Engineer: One residue at this site stands out: an arginine in a loop of the target, right after a cysteine. In the starting design, the binder meets it with a glutamate, a tyrosine and a framework phenylalanine. The target is a bacterial PII-uridylyltransferase/Glutamine-synthetase adenylyltransferase domain-containing protein, and the binder is a nanobody. Both are numbered sequentially along the chain shown.

Target sequence: MPENLAEEIYRLRQRMEKELGKENDQHRNIKTGRGGMVDVEFIAQYLQLKHGKGRPDLQCRNTLDALAVLQSESLISEKDYETLSTGYKFLRRLENKLRLVHDQSVNELTADSAYLKKLARHLGYKESSGHPEQLFQQEYAARTQAIREAFNRILSCSENA
Starting design: EVQLQESGGGLVQAGGSLRLSCAASGRTLYILSMGWFRQAPGKEREFVAEIRWLGGGTYYADSVKGRFTISRDNAKNTVYLQMNSLKPEDTAVYYCAAKLFGDSDDYYWGQGTQVTVSS

Backbone model:
Amino acid sequence: MPENLAEEIYRLRQRMEKELGKENDQHRNIKTGRGGMVDVEFIAQYLQLKHGKGRPDLQCRNTLDALAVLQSESLISEKDYETLSTGYKFLRRLENKLRLVHDQSVNELTADSAYLKKLARHLGYKESSGHPEQLFQQEYAARTQAIREAFNRILSCSENA
Amino acid sequence: EVQLQESGGGLVQAGGSLRLSCAASGRTLYILSMGWFRQAPGKEREFVAEIRWLGGGTYYADSVKGRFTISRDNAKNTVYLQMNSLKPEDTAVYYCAAKLFGDSDDYYWGQGTQVTVSS
Repeated sequence: MPENLAEEIYRLRQRMEKELGKENDQHRNIKTGRGGMVDVEFIAQYLQLKHGKGRPDLQCRNTLDALAVLQSESLISEKDYETLSTGYKFLRRLENKLRLVHDQSVNELTADSAYLKKLARHLGYKESSGHPEQLFQQEYAARTQAIREAFNRILSCSENA
Repeated sequence: EVQLQESGGGLVQAGGSLRLSCAASGRTLYILSMGWFRQAPGKEREFVAEIRWLGGGTYYADSVKGRFTISRDNAKNTVYLQMNSLKPEDTAVYYCAAKLFGDSDDYYWGQGTQVTVSS
């Protein structure tokens, strides 16, 4: 088992977030940004490394499969499993929709209201409130925040944003 | 993006050994895993071995377990495949592959290196 594993992973994640995420009020990155898909992937990889010695069932290559085995072995809580698995699925669905809308790989969300309203409609957010883009933004913010909080807790590191 | 350069392929007699190398360049900070696939004439490309970059966890196809060993040198951003007890059915073009964090369903591919095992 590598020494200082959690600190090494945390340091690499922060560097990746700064170099590739580049988030601000106008732009979010669903993969490399705060609480994005990479946070979930780092958590799964970390737990597989920490607990994987002598446990061949943890040798899953797929992120969602790995989270499921980790939960079945009680290596993550039911709450963290729900947060990470449903959050990752949400971000993957969003990635697929962005790819279809832009006809290329696009990982960035812009703050343009008309764009977000169209995207939210395609994602199935109800217009009954008149603000499907706000419903989408609220869910995106809640899920990415919950993922990041789990990341910090599981690696036992303070957030240094 | 990541660029992958294989080396070490060649001709070897059955029972012999070869060591393949694959050096990664470009955005290597974001590598999740690296590995090897192979494609024999008339067959689909198949998984051979994979190593996780941050902890060295390894995965092997059943057909190569016990004979092949994957390893890495993070300082050189290089992955190695030590192939022992080679058989004629191991003859194939071997492709280096990398997955990046955030793109775990997509592979970046090398151009391949030929391995030929004569009986």

Analyst: That arginine is the target's R61. The structures here are models, and each verdict on binding comes from a score predicted for the interface, not from a measurement. In the starting design, the binder's E50 forms a salt bridge with R61, while Y59 and F47 pack on it. The other half of the site is a helical groove, where the binder's F101 lies against the target's M16, V38, E41, F42 and Q45.

Engineer: Start in CDR3, with K99→R and F101→W together. K99 sits close to R61, positive against positive. What happens?

Analyst: The pair is computed to be favorable, and both changes are carried forward. R99 now hydrogen-bonds to the backbone of R61 and packs on it. W101 keeps all of F101's contacts and adds L12. A larger aromatic surface probably suits this greasy groove, but the two changes came together, so neither can claim the gain.

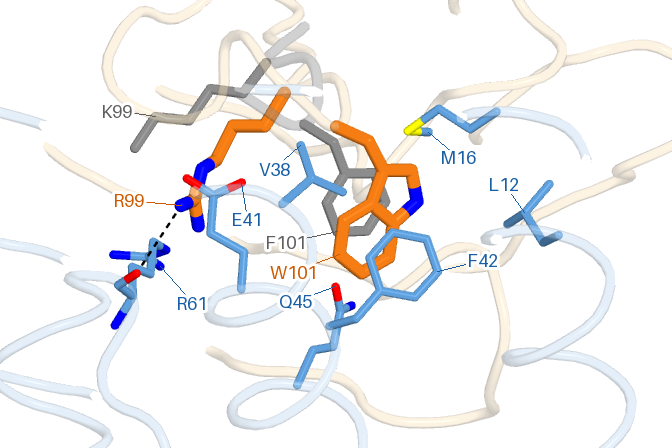
Close-up of K99→R and F101→W, with the old side chains in gray, the new ones in orange and target residues L12, M16, V38, E41, F42, Q45 and R61 in blue. Here and below, any dashes link polar atoms that lie close in one sampled model; a bond that most other predictions lack is treated as absent in the text.

Engineer: Next, L54→I in CDR2 with D103→S in CDR3. L54 lies loosely near the target's L5, I9 and L12. D103 has a salt bridge with K31, but also sits near the like-charged E95.

Analyst: Favorable again, by the same kind of prediction, so the working design takes both. I54 makes firmer contact, packing on P2, L5 and L49. S103 gives up the salt bridge and only grazes E41 and Q45. Relief from the repulsion by E95 may offset that loss, though the pair can't be separated.

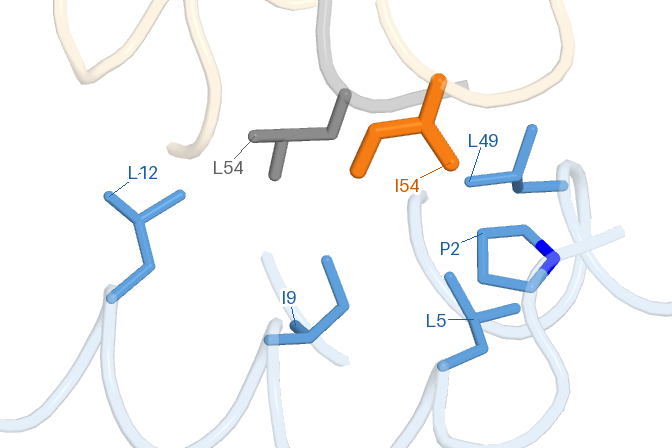
Close-up of L54→I, with target residues P2, L5, I9, L12 and L49.

Engineer: Now a single change in CDR1: L32→Q. The leucine packs on the target's Q45.

Analyst: This one is computed to be favorable too, and Q32 joins the working design. It still packs on Q45, but now with a polar side chain against a polar partner, which is a plausible reason for the gain. Elsewhere, the backbone of G102 picks up a hydrogen bond to K31.

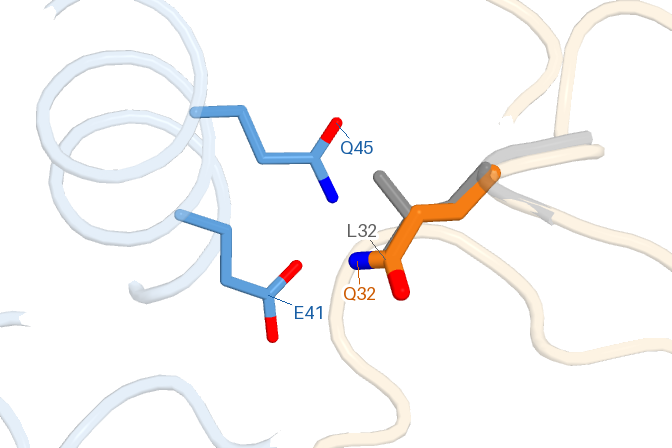
Close-up of L32→Q, the old binder laid onto the new pose, with target residues E41 and Q45.

Engineer: Y59→D, in CDR2. The tyrosine packs on the target's Q59 and R61, and an aspartate would bring a negative charge near that arginine.

Analyst: Strongly unfavorable, according to the prediction, so Y59 stays. D59 makes no steady contact with the target at all. The salt bridge between E50 and R61 disappears as well, and R52 no longer packs on Q45. The likely reason is size: aspartate is too small to replace the tyrosine's broad surface, whatever its charge might offer.

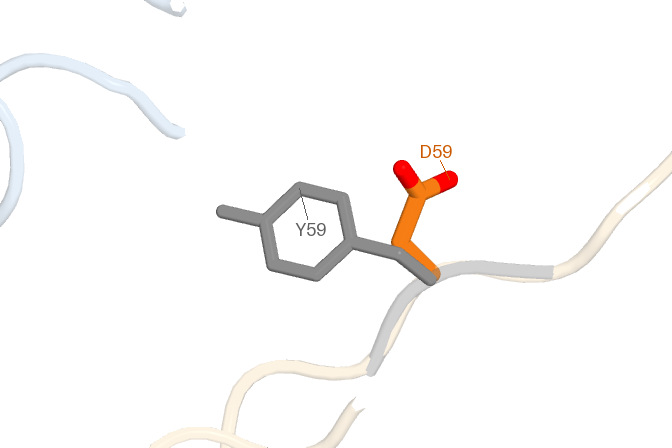
Close-up of Y59→D, the old binder laid onto the new pose, with no target residue close enough to be drawn.

Engineer: Two more in CDR2: W53→V and G57→V. Neither residue has a steady contact in the working design.

Analyst: Together they are computed to be favorable, and both are kept. V53 still touches nothing steadily, while V57 now packs on the target's L49, a sensible match of greasy side chains. Q32 also gains a hydrogen bond to Q45. There is a cost: D105 loses its salt bridge with R92. The contacts hint at V57, but no variant isolates it.

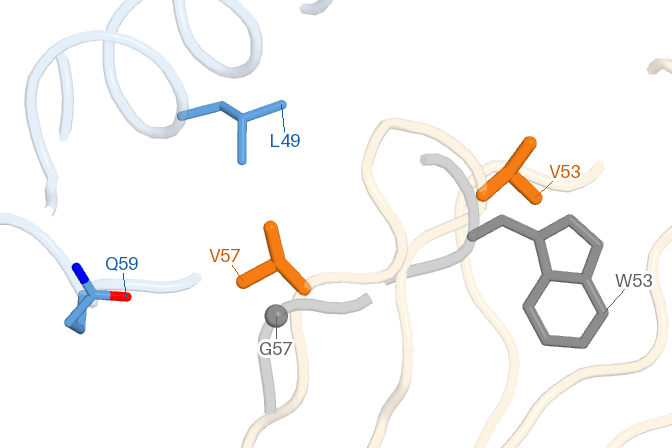
Close-up of W53→V and G57→V, with target residues L49 and Q59.

Engineer: R52→W with I54→F, then. At this point R52 packs on Q45 and hydrogen-bonds to Q48, while I54 packs on I9 and F42.

Analyst: Unfavorable, on the computed ranking, and the working design is unchanged. W52 packs on Q45 and Q48 but has lost the hydrogen bond to Q48. F54 even adds L12 to its contacts. More packing therefore doesn't bring a better prediction here; the lost polar contact is one possible reason, and the pair leaves the blame open.

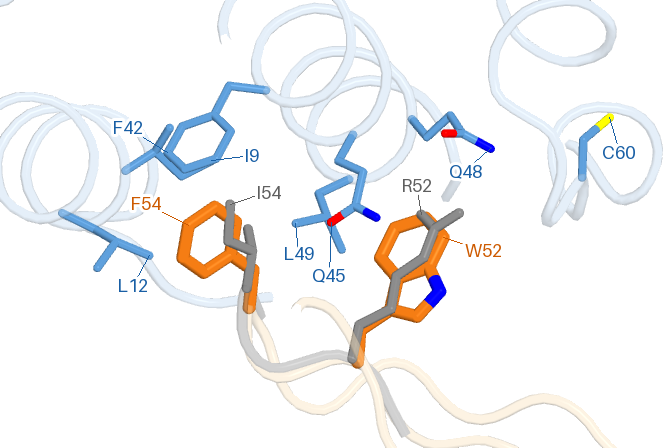
Close-up of R52→W and I54→F, with target residues I9, L12, F42, Q45, Q48, L49 and C60.

Engineer: What about I54→P together with Y107→R? Y107, in CDR3, hydrogen-bonds to R61.

Analyst: That combination is also computed to be unfavorable, and it is dropped. P54 trades I9 and F42 for L5 and L49. R107 loses the bond to R61 and comes only loosely near P56 and D57. An arginine facing R61 would be expected to repel it, but the whole pose differs, so the result can't be pinned on either change.

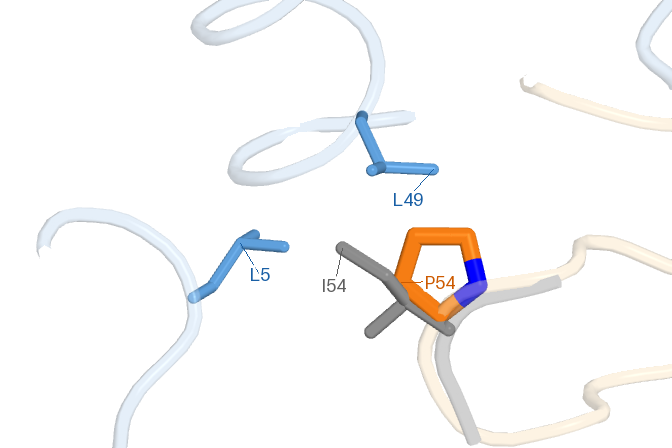
Close-up of I54→P, the old binder laid onto the new pose, with target residues L5 and L49.

Engineer: Try position 54 alone: I54→Q.

Analyst: The prediction is strongly unfavorable, and I54 stays. Q54 loses I9 and F42 and is left with loose contact to L5, E8 and L49. The pose shifts: Y30 gains L12, M16 and a hydrogen bond to E19, while L29 lets go of M16, E19 and L20. A polar amide probably fits poorly in a greasy patch, and this time no second change clouds the picture.

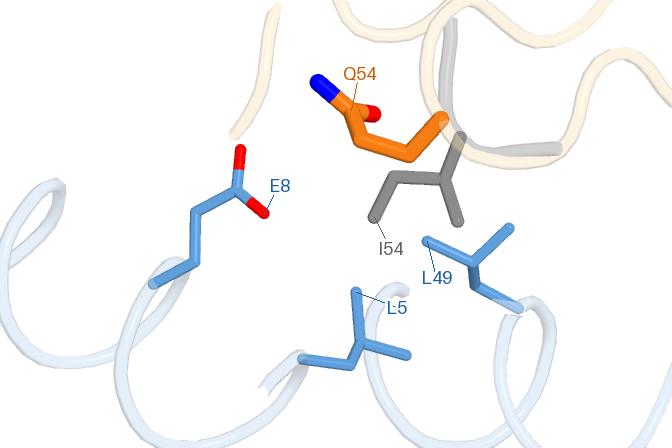
Close-up of I54→Q, the old binder laid onto the new pose, with target residues L5, E8 and L49.

Engineer: And I54→Y, paired with Y59→S?

Analyst: Strongly unfavorable once more in the computed ranking, so neither is kept. Y54 packs on L5 and E8 instead of I9 and F42. S59 only brushes the target's Q59 and no longer reaches R61. The pose shifts in the same way as with Q54. Serine, like aspartate, is probably too small to do the tyrosine's work, but the share due to each change is unknown.

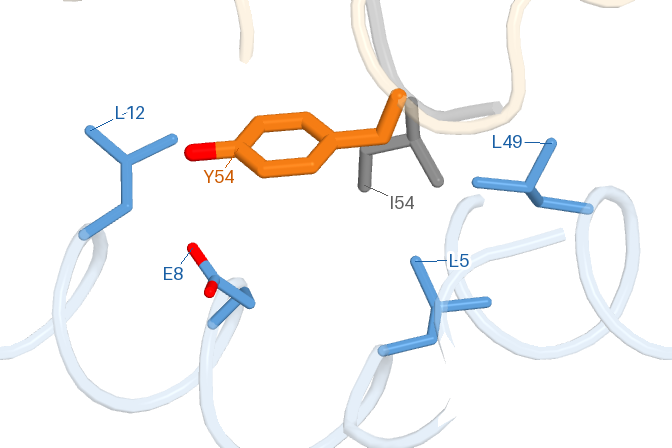
Close-up of I54→Y, the old binder laid onto the new pose, with target residues L5, E8, L12 and L49.

Engineer: Over to CDR1, with L29→A and Y30→P. L29 packs on R15, M16, E19 and L20, and Y30 packs on L20.

Analyst: The pair is computed to be neutral, so the working design stays as it is. A29 keeps only a loose touch on L20, a clear loss of contact. P30 holds L20 and adds M16, and I54 picks up L12. Those gains may make up for the smaller side chain at 29.

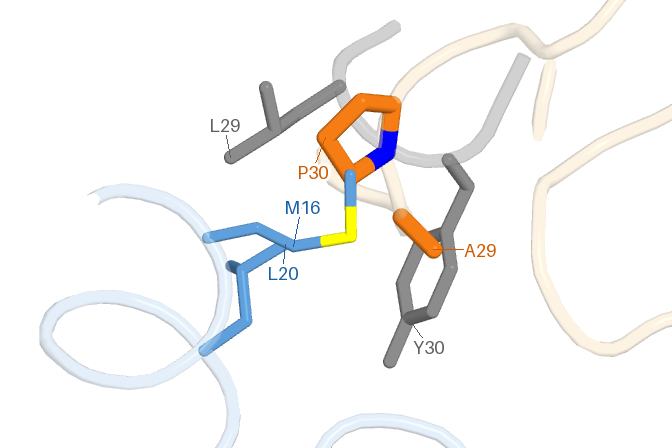
Close-up of L29→A and Y30→P, the old binder laid onto the new pose, with target residues M16 and L20.

Engineer: Y30→D by itself puts a charge beside the target's L20. Does that matter?

Analyst: Hardly: the change is computed to be neutral and isn't adopted. D30 merely skims L20, and Q32 loses its hydrogen bond to Q45. In return, S103 gains one to K31. Y30 had only one packing contact to lose, which may be why so little changes.

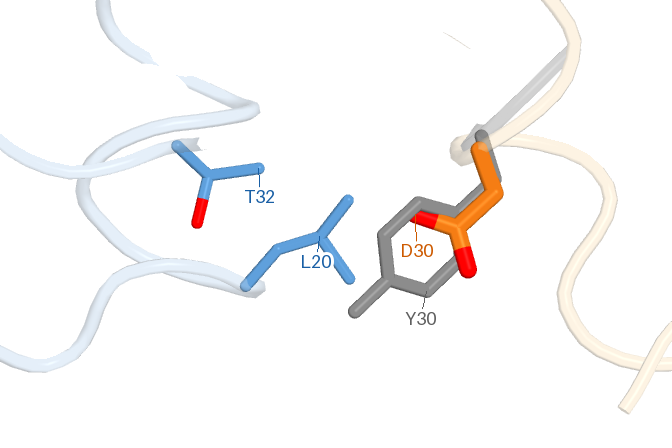
Close-up of Y30→D, with target residues L20 and T32.

Engineer: Back to R61, with E50→K and Y59→Q at once. That reverses the charge of the salt-bridge partner and removes the tyrosine.

Analyst: Computed to be unfavorable, and not carried forward. K50 has no steady contact, and Q59 sits loosely by P56. F47 no longer packs on R61, and R99 loses its hydrogen bond to the backbone there. Lysine can't pair with a positive arginine, a likely part of the cause, though the loss of Y59 is mixed in.

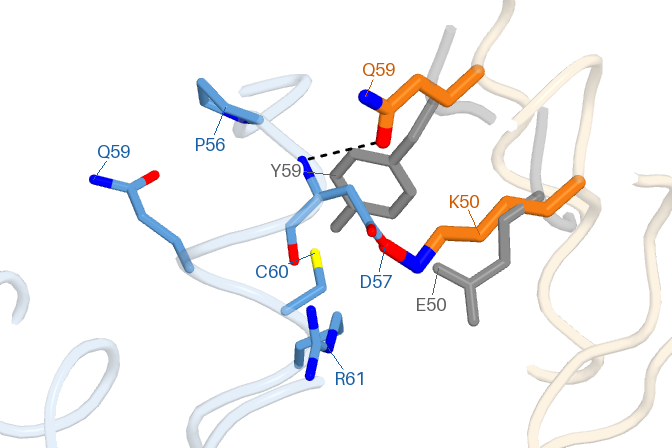
Close-up of E50→K and Y59→Q, with target residues P56, D57, Q59, C60 and R61.

Engineer: L29→I with Y107→Q?

Analyst: Neutral, as computed, so the working design keeps L29 and Y107. I29 still packs on R15, M16 and L20, and loses only E19. Q107 has no steady contact, so the hydrogen bond to R61 is gone. Meanwhile D106 forms a salt bridge with the target's R99, but also sits near the like-charged E95. Isoleucine is close to leucine in size and greasiness, which fits the small effect at 29.

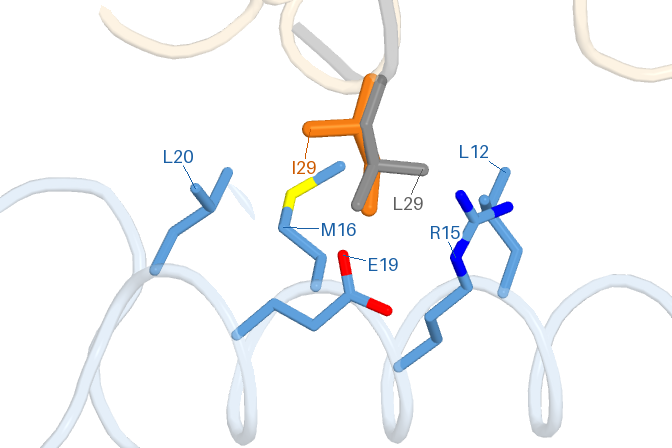
Close-up of L29→I, with target residues L12, R15, M16, E19 and L20.

Engineer: R27→D is a full charge reversal in CDR1, where R27 lies loosely near L20.

Analyst: It, too, is computed to be neutral, and R27 remains. D27 has no steady contact, and R27 had little to lose, so the charge probably has no close partner to act on.

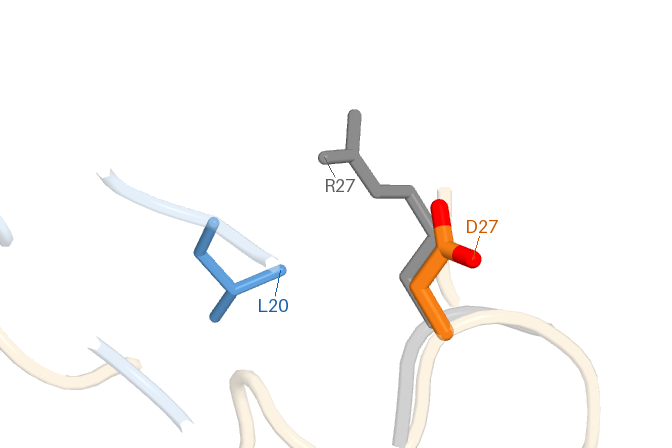
Close-up of R27→D, with target residue L20.

Engineer: Now R52→W with W101→V, which shrinks the side chain in the helical groove.

Analyst: The prediction turns unfavorable, and both changes are left out. V101 keeps M16 and V38 but loses E41, F42 and Q45. W52 still packs on Q45, without the hydrogen bond to Q48. Valine is probably too small to fill the groove, but W52 shares the trial.

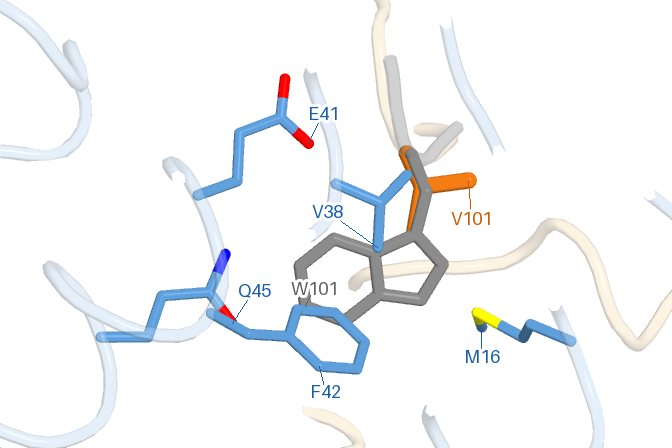
Close-up of W101→V, with target residues M16, V38, E41, F42 and Q45.

Engineer: Y107→H, alone this time?

Analyst: It is computed to be neutral, so Y107 stays. H107 loses the hydrogen bond to R61 and gains no steady contact. That bond seems to add little to the prediction, perhaps because other binder residues already hold R61.

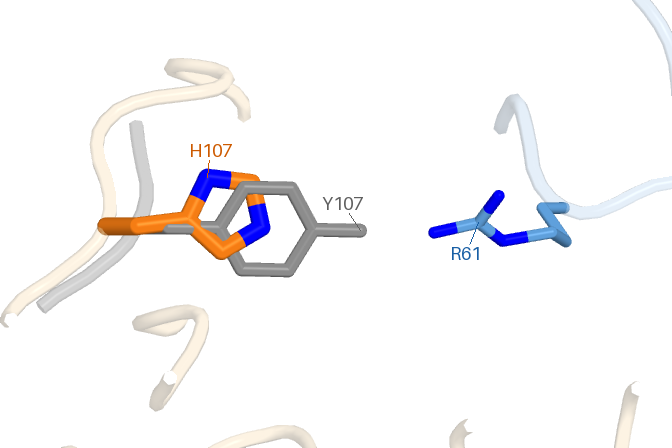
Close-up of Y107→H, with target residue R61.

Engineer: Y59→L with G102→K. The backbone of G102 hydrogen-bonds to K31 and E41.

Analyst: Strongly unfavorable, as computed, and the working design stands. L59 has no steady contact, so being greasy doesn't make up for the lost ring. K102 packs on K31, but the backbone hydrogen bonds are gone. Placing lysine against lysine is probably a poor match, though the loss can't be divided between the two changes.

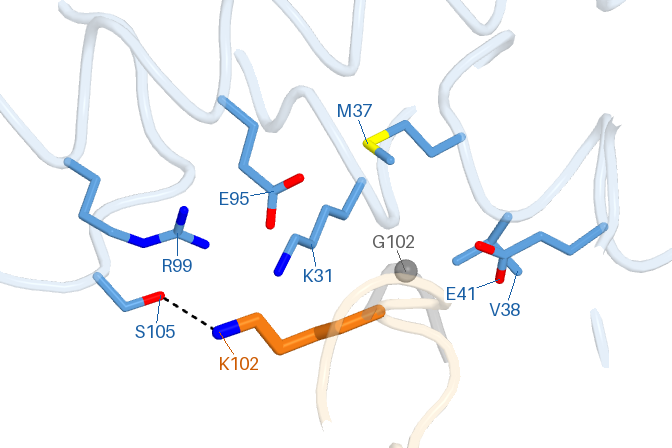
Close-up of G102→K, with target residues K31, M37, V38, E41, E95, R99 and S105.

Engineer: So where does the working design end up?

Analyst: It is the best of the series, with seven changes from the start: L32→Q, W53→V, L54→I, G57→V, K99→R, F101→W and D103→S. Its interface is modelled with confidence, and its binding is computed to be far more favorable than the starting design's. Whether it binds in reality is unknown.

Final design: EVQLQESGGGLVQAGGSLRLSCAASGRTLYIQSMGWFRQAPGKEREFVAEIRVIGGVTYYADSVKGRFTISRDNAKNTVYLQMNSLKPEDTAVYYCAARLWGSSDDYYWGQGTQVTVSS

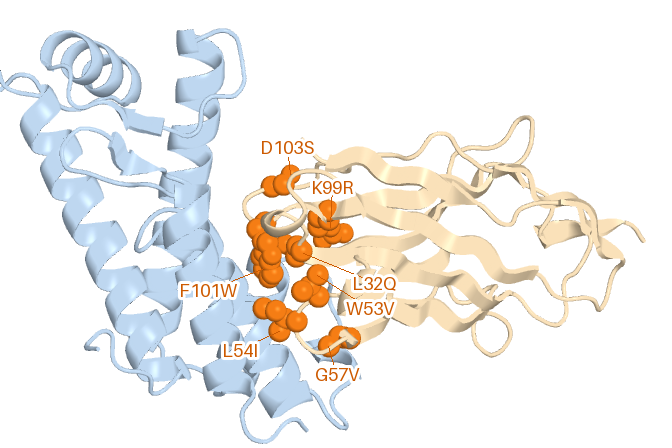
The whole final complex, with the target in pale blue, the binder in pale orange and the side chains that differ from the start as orange spheres.

Engineer: What does this target want from a binder?

Analyst: The predictions favor two anchors. Around R61, they favor a tyrosine at 59: aspartate alone is strongly unfavorable, and serine, glutamine and leucine all fall short in mixed trials. A negative residue at 50 makes chemical sense, though its reversal was only tried alongside a change at 59. Arginine at 99 came in with a favorable pair.

In the helical groove, a large aromatic at 101 is favored, with tryptophan in the best design and valine in an unfavorable pair. Position 54 wants a compact, greasy side chain such as isoleucine. Glutamine alone is strongly unfavorable there, while phenylalanine, proline and tyrosine each fail in company. At 32, glutamine opposite Q45 is favored on its own. Valine at 57 looks useful against L49, but is unproven alone.

Keeping R52 and G102 is the cautious choice, since tryptophan at 52 and lysine at 102 appear only in unfavorable combinations. Positions 27, 29, 30 and 107 tolerate the changes computed to be neutral, so they offer room for other needs. What to avoid is a small side chain at 59, a polar one at 54, and positive charge placed against R61 or K31 without a compensating contact.